Antibody variants against an actinomycete carrier domain

How should an antibody grip a surface where greasy side chains sit right beside acids? Covering the first is generally favorable, while stripping water from the second has a price. That was the problem posed by this site, a patch of loops and helices on a carrier domain-containing protein from Actinomycetes.

Here is the target: MTTQTREDISSELLTFIRESFLAGDPEGELDADTPLLELGILNSLNTATLIAHLGERFGVHVPLMDVTATTFKSVRTLSEIVHESLSRK

And here is the starting antibody Fv: VH: QVQLVQSGAEVKKPGSSVKVSCKASGGTFSRSLISWVRQAPGQGLEYLGWIFPKLSYTKYNEKFKGRVTITADKSTSTAYMELSSLRSEDTAVYYCARDRDVSDDSEEPTLYWGQGTMVTVSS VL: DVVMTQSPLSLPVTLGQPASISCRSSQSLLDPFFGTLLYWFQQRPGQSPRRLIYKVSNRLSGVPDRFSGSGSGTDFTLKISRVEAEDVGVYYCMQTLNGIGTFGQGTKLEIK

Folding the sequences together gives this model.
């Protein structure tokens, strides 16, 4: 079983967000610390799409109580949640 | 010190376009929101939209749908607002304003304003 | 569309007396992630606007403590406890619920 690093998860999430919410990000400027919620790149609808993707791609269920401005702030915080969930097996 | 310097006053005919520039100095440009707000003579403030220069990510007031385009050039720290299909009702002072670096939660949300650009639309 | 309604639109005040400006929104300004997105601006004669208060009640640095904001839901108030000559100008409330600001009509504060 291949263990995904937090960095691998971050790279996949960046690609997903670029393609799904930023028309591909043609300048390649999205990074792990970009504040997704504050910019409105994520909102209540897009967050639902992202949660579905985490389940489909990684087998990760995000409990509703963990859907917060802190945890969904950026790819960095999202990749930490995904990595921690995968580490619990 | 954050400073915003705008281009000079313009007189335009109905149906034409205007492009106003806003050059920022001091502080972070690419990760700060640059907003455009206008004020018709003797009237209140009206938001046009904003840009996050790092991503060229924009949001527009739907009232101006299709007439407003906001861009930024990170290499010159300059934002632009273009308004097309001008009408006499578009006569106003146009302001740019720089908000805080959106990735720095410790920065107080103080706005820094340009001096304003008078755009007069008359036949 | 969120409509912001200010009252009064004109507010003559005697120096040293309190002033109160009301702002009402057509819907709640509470955002699930960021709290209540209501702001107050001041525009002195001949000047660019400046932000005074963010998120209902938080004064920016350099704003005198005689300015205070309050309210919740759809009803908000800016108070000046003792009006000074430098307070002359137009005051605007603004909401940003959907990422684009909508200003109230403005309240012109004058010394009588």
């Amino acid at each position: 079983m291949t263990t995904q690093t937090r960095e691998d998860i971050s790279s996949e999430l960046l690609t997903f967000i670029r393609e799904s919410f930023l028309a591909g990000d043609p300048e390649g400027e999205l990074d792990a610390d970009t504040p997704l919620l504050e910019l409105g790149i994520l909102n209540s609808l897009n967050t639902a799409t992202l949660i579905a993707h985490l389940g489909e791609r990684f087998g990760v269920h995000v409990p509703l109580m963990d859907v917060t401005a802190t945890t969904f702030k950026s790819v960095r915080t999202l990749s930490e949640i995904v990595h921690e969930s995968l580490s619990r097996k | 010190q954050v400073q915003l310097v705008q281009s000079g006053a313009e007189v335009k005919k109905p149906g034409s376009s205007v492009k106003v520039s806003c050059k920022a100095s001091g502080g972070t440009f690419s990760r700060s929101l640059i907003s455009w707000v206008r004020q018709a003579p003797g009237q209140g403030l009206e938001y046009l939209g904003w840009i996050f220069p790092k991503l060229s990510y924009t949001k527009y007031n739907e009232k101006f749908k299709g007439r407003v385009t906001i861009t930024a050039d990170k290499s010159t720290s300059t934002a632009y607002m273009e308004l097309s299909s001008l009408r006499s009702e578009d006569t106003a002072v146009y302001y740019c304003a720089r908000d805080r670096d959106v990735s720095d939660d410790s920065e107080e949300p103080t706005l820094y304003w340009g001096q304003g650009t008078m755009v007069t639309v008359s036949s | 569309d969120v409509v912001m309604t200010q009252s009064p639109l004109s507010l003559p005040v005697t120096l040293g007396q309190p002033a109160s400006i009301s702002c009402r929104s057509s819907q709640s300004l509470l955002d699930p992630f960021f709290g209540t997105l209501l702001y107050w601006f001041q525009q002195r004669p001949g000047q660019s606007p400046r932000r005074l208060i963010y998120k209902v009640s938080n004064r920016l640095s350099g704003v005198p403590d005689r300015f205070s904001g309050s309210g919740s839901g759809t009803d908000f108030t800016l108070k000046i406890s003792r009006v000074e000559a430098e307070d002359v100008g137009v005051y605007y409330c603004m909401q940003t619920l959907n990422g684009i600001g909508t200003f109230g009509q403005g309240t012109k504060l004058e010394i009588k």

Every structure and every effect on binding was computed rather than measured. Numbering is sequential along each chain; antibody residues are marked heavy or light, and all others are the target's.

In the starting model, heavy L33 and F52 lay against target L39, heavy Y57 covered L22 and I41, and light F33 and F34 met L37. Salt bridges reached target E29, D31, E38 and K73. Each round mutated the best design so far, which we will call the baseline.

1. Heavy L33F, compared with the baseline, was predicted to reduce affinity sharply. This CDR-H1 leucine had rested against target L39, and with phenylalanine the antibody could not be placed reliably on the target. A rigid ring may have been too bulky for the spot. The starting design remained the baseline.

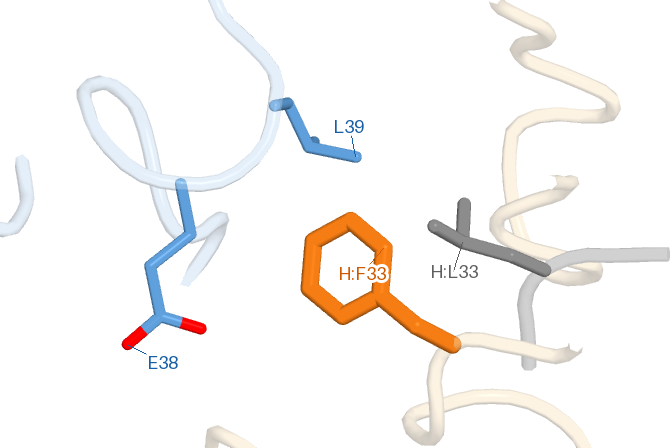
Heavy L33F is shown near target E38 and L39, with the old side chain in gray, the new one in orange and target residues in blue. Throughout, dashed lines are the polar contacts of just the one model drawn; the text counts only contacts that most of the models share.

2. Light F34L yielded a tighter predicted binder. The CDR-L1 phenylalanine had touched target L37 and E38. Leucine kept only L37, and heavy R100 lost its salt bridge to E38 as well. A smaller hydrophobic group may have fitted more comfortably, but the contacts alone did not explain the gain. This became the baseline.

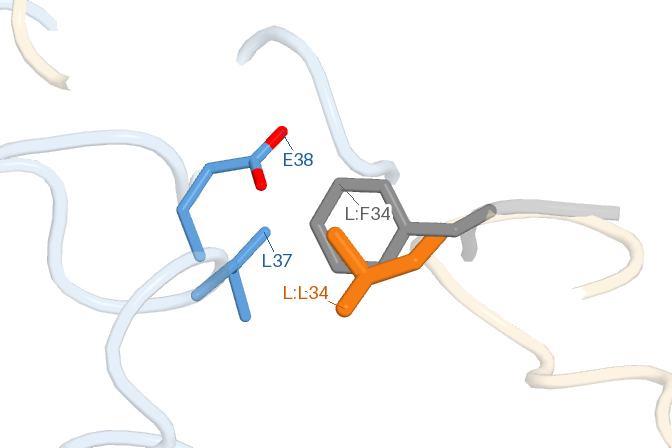
Light F34L is shown beside target L37 and E38.

3. The antibody with heavy L55Y was a far weaker predicted hit than the baseline. In CDR-H2, the leucine had nestled against target E29 and L30. Tyrosine gave no trustworthy complex to inspect, so we can only infer that its longer, polar-tipped ring suited this loop poorly. Leucine stayed.

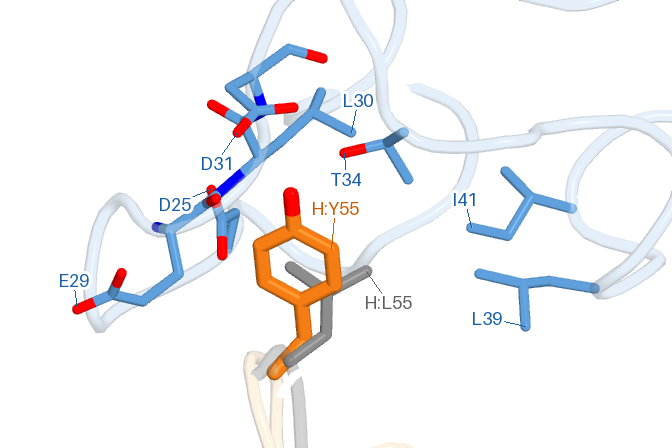
Heavy L55Y is laid onto the earlier design's pose, among target residues including E29, L30 and D31.

4. Modelled binding after heavy Y57N + light L34I was far worse than the baseline's. The CDR-H2 tyrosine had spanned target L22, L39 and I41, while the leucine met L37. Afterwards, the binding geometry was uncertain. Trading a broad ring for a small amide plausibly cost hydrophobic contact, though either mutation could have been responsible. Neither was kept.

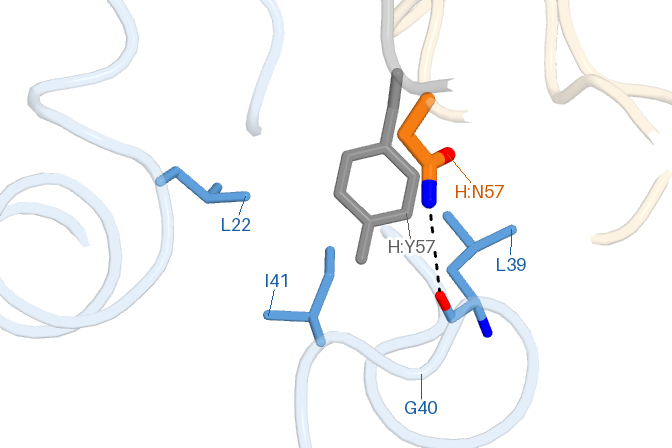
Heavy Y57N is shown with target L22, L39, G40 and I41.

5. Heavy S56Y + Y57V was predicted to lower affinity relative to the baseline. Heavy S56 had only grazed target E27, and tyrosine there found no steady partner. Heavy V57 brushed L39 but no longer reached L22 or I41, which may explain the decline. Heavy R100 regained its bridge to E38, yet the baseline stood.

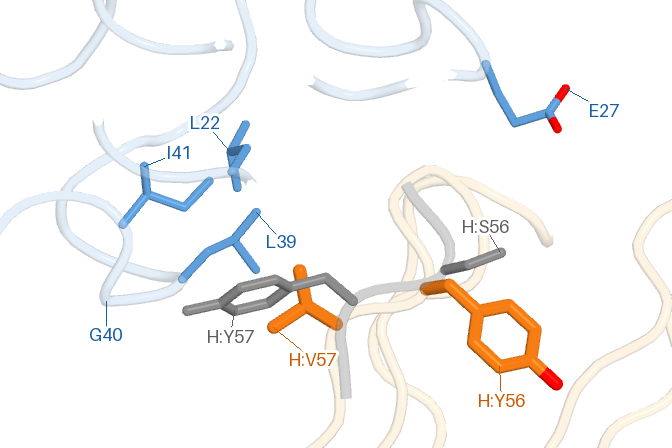
Heavy S56Y + Y57V is shown near target L22, E27, L39 and I41.

6. Heavy L33I + V102L produced a binder computed to be tighter. Heavy L33 had been making only marginal contact with target L39, and isoleucine settled against it. In CDR-H3, the new leucine kept valine's contact with P35 and also reached L39, while the heavy R100 bridge to E38 returned. Fuller coverage of L39 was a likely reason, though neither mutation was tested alone. Both entered the baseline.

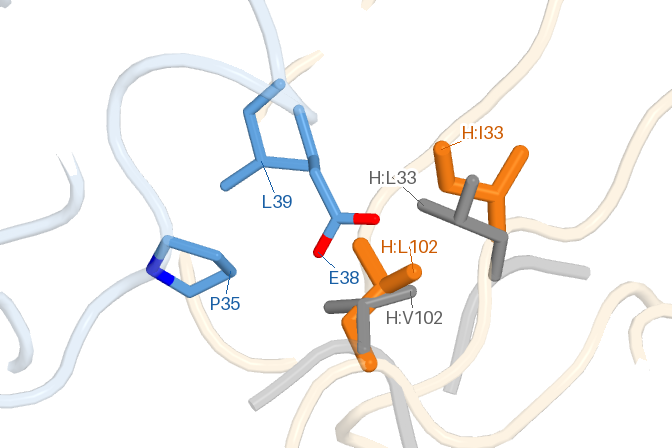
Heavy L33I + V102L is shown around target P35, E38 and L39.

7. With heavy K54H + light L34N, the antibody was a much weaker hit by prediction. The CDR-H2 lysine had paired with target E29, and the leucine had touched L37 and E38. No dependable arrangement emerged for the variant. Histidine is mostly neutral and asparagine is polar, so both a charge pair and a hydrophobic contact may have suffered. The pair was dropped.

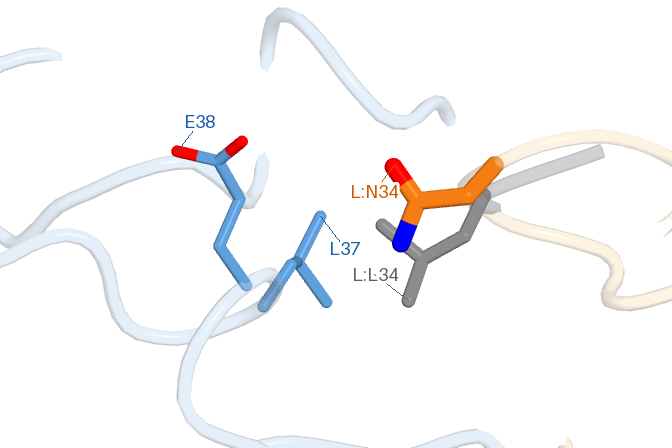
Light L34N is laid onto the earlier design's pose, beside target L37 and E38.

8. Predicted binding after heavy K59Q + light F33Q was worse than the baseline's. Heavy position 59 made no lasting target contact with either side chain. Light F33, however, had spread across target L37, T47, V67, T68 and A69, and glutamine retained only L37 and T68. That shrunken footprint seemed the likelier cause, and a bridge gained between heavy R31 and target D31 did not compensate. The baseline held.

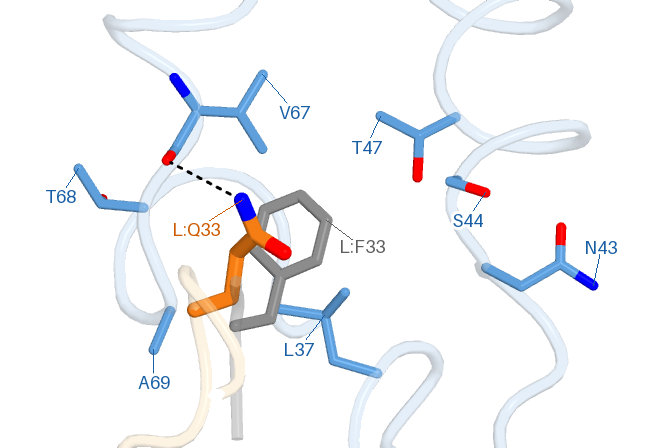
Light F33Q is shown among target residues including L37, T47, V67, T68 and A69.

9. Light L34M was predicted to reduce affinity greatly against the baseline. You might call this swap conservative, but the antibody shifted, and methionine met target D66 and V67 instead of L37 and E38. Heavy L55, Y57 and L102 lost contact with target L30, L22 and L39, respectively. Leucine's shape apparently mattered beyond its greasiness, and it was retained.

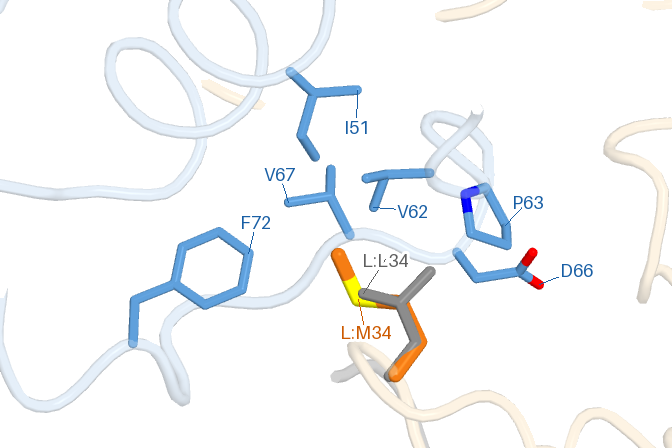
Light L34M is shown with the old binder laid onto the new pose, near target residues including D66, V67 and F72.

10. Heavy L102R + S103Y gave a tighter binder in the model. Arginine exchanged leucine's contacts with target P35 and L39 for a hydrogen bond to the E38 backbone, and heavy W50 also left L39. The serine had lacked a stable partner, whereas tyrosine lay along D31, D33, T34 and P35 and hydrogen-bonded to D31 and T34. A ring bearing a hydroxyl plausibly suited this largely polar loop, but the credit belonged to the pair. Both were carried forward.

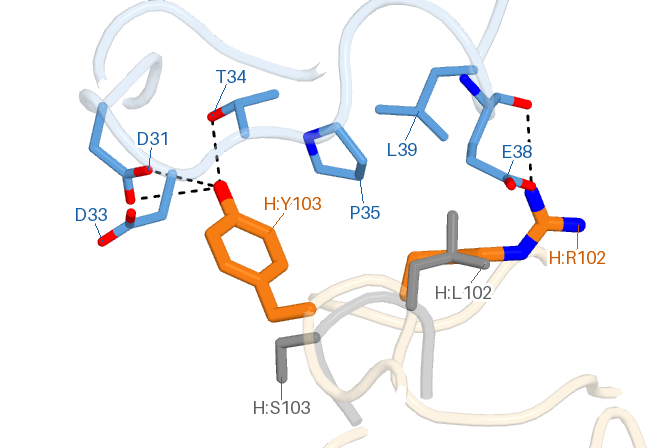
Heavy L102R + S103Y is shown with target D31, D33, T34, P35, E38 and L39.

11. The antibody carrying heavy F52V + Y57I was a far weaker computed hit than the new baseline. Valine still touched target L39, and isoleucine still touched L22 and I41. Elsewhere, heavy I33 lost L39 as heavy Y103 gained it, and target D31 lost both its bridge to heavy K54 and its hydrogen bond to heavy Y103. Perhaps the larger rings had helped hold their neighbors in register. Both rings stayed.

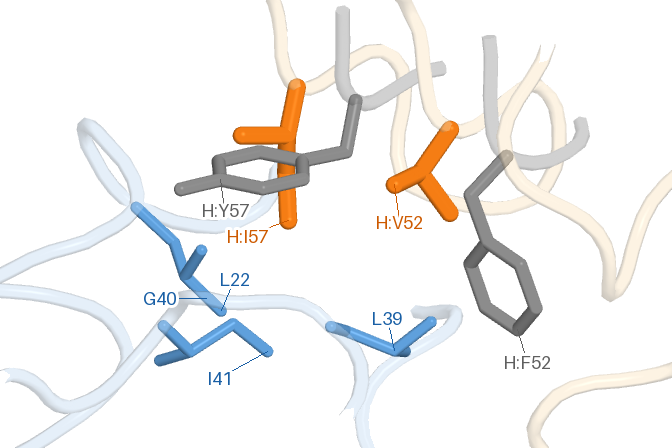
Heavy F52V + Y57I is shown against target L22, L39, G40 and I41.

12. Binding after heavy I33W + Y103A was expected to be far worse than the baseline's. Tryptophan extended isoleucine's contact with target L39 to P35 and E38, and heavy R31, W50 and F52 gained contacts too. But alanine gave up the tyrosine's whole hold on the target loop, while heavy R102 lost its backbone hydrogen bond, heavy K74 its bridge to E27, and light F33 its contact with T68. The losses seemingly outweighed the gains, and neither mutation was adopted.

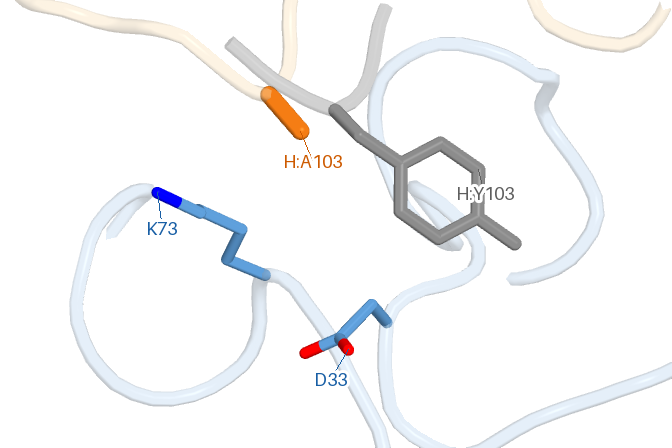
Heavy Y103A is shown with the old binder laid onto the new pose, alongside target D33 and K73.

13. Heavy D105Y, compared with the baseline, was predicted to leave affinity about the same. The CDR-H3 aspartate had formed a salt bridge with target K73; tyrosine instead leaned against K73 and E38. Surface contact apparently made up for the lost charge pair. With no clear advantage either way, aspartate remained.

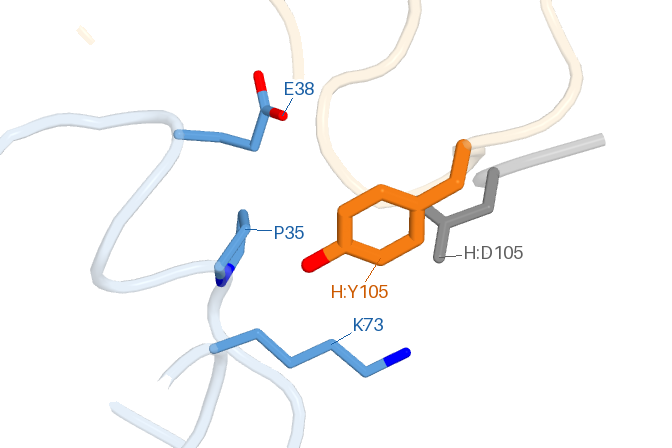
Heavy D105Y is shown near target P35, E38 and K73.

14. Heavy Y57P yielded a much looser predicted binder. Tyrosine had covered target L22 and I41, and proline made no consistent contact at all. Heavy K74 also lost its bridge to E27, and heavy D105 came close to the similarly charged E38. Losing the aromatic ring probably hurt, and proline may also have distorted CDR-H2. The baseline was unchanged.

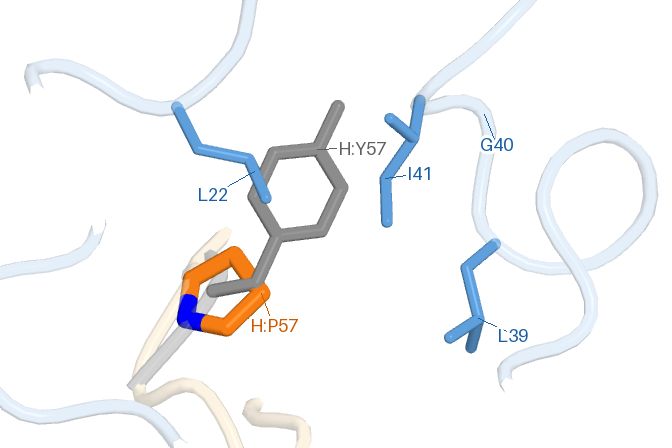
Heavy Y57P is shown beside target L22, L39, G40 and I41.

15. The antibody with heavy K54N + light L34K was modelled as a far weaker hit. Heavy K54 had bridged target E29 and D31, whereas asparagine merely skimmed E29. Light K34 kept contact with E38 but lost L37, and formed no salt bridge in return. Heavy Y103 also let go of D31. Positive charge seemed useful only where it could pair, although the two effects were not separated. Neither mutation was kept.

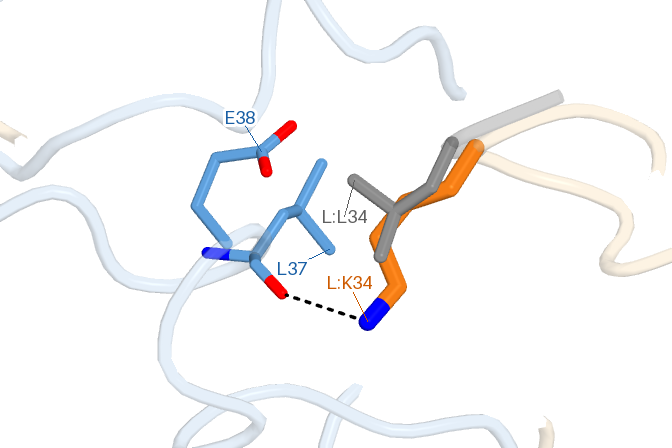
Light L34K is shown next to target L37 and E38.

The best design overall came from round 10: VH: QVQLVQSGAEVKKPGSSVKVSCKASGGTFSRSIISWVRQAPGQGLEYLGWIFPKLSYTKYNEKFKGRVTITADKSTSTAYMELSSLRSEDTAVYYCARDRDRYDDSEEPTLYWGQGTMVTVSS VL: DVVMTQSPLSLPVTLGQPASISCRSSQSLLDPFLGTLLYWFQQRPGQSPRRLIYKVSNRLSGVPDRFSGSGSGTDFTLKISRVEAEDVGVYYCMQTLNGIGTFGQGTKLEIK

It differed from the start by heavy L33I + V102R + S103Y and light F34L. Its predicted binding was far better, and its interface was modelled with confidence.

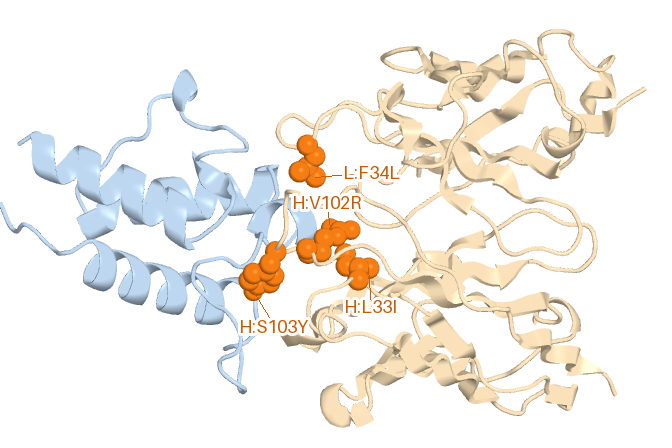
The whole final complex is shown with the target in pale blue, the binder in pale orange and the side chains that differ from the start as orange spheres.

So what did this target want? On its hydrophobic patch, the predictions favored closely fitted side chains: heavy I33 and F52 on target L39, heavy Y57 across L22 and I41, and heavy L55 against E29 and L30. Around target L37, they favored a broad ring at light 33 and leucine at light 34.

On the polar surroundings, they favored lysines at heavy 54 and 74 facing target E27, E29 and D31, together with heavy R102 bonding to the E38 backbone and heavy Y103 lying along the loop from D31 to P35. Heavy 105 was more forgiving, accepting aspartate or tyrosine.

The predictions argued against aromatic bulk at heavy 33 or 55, and against methionine at light 34. Every variant that replaced heavy Y57 or light L34 fared worse, as did those that gave up heavy F52, K54 or Y103 or light F33, although much of that evidence came from paired mutations. Overall, they favored a binder that matched the shape of the greasy patch and offered the neighboring acids salt bridges and hydrogen bonds.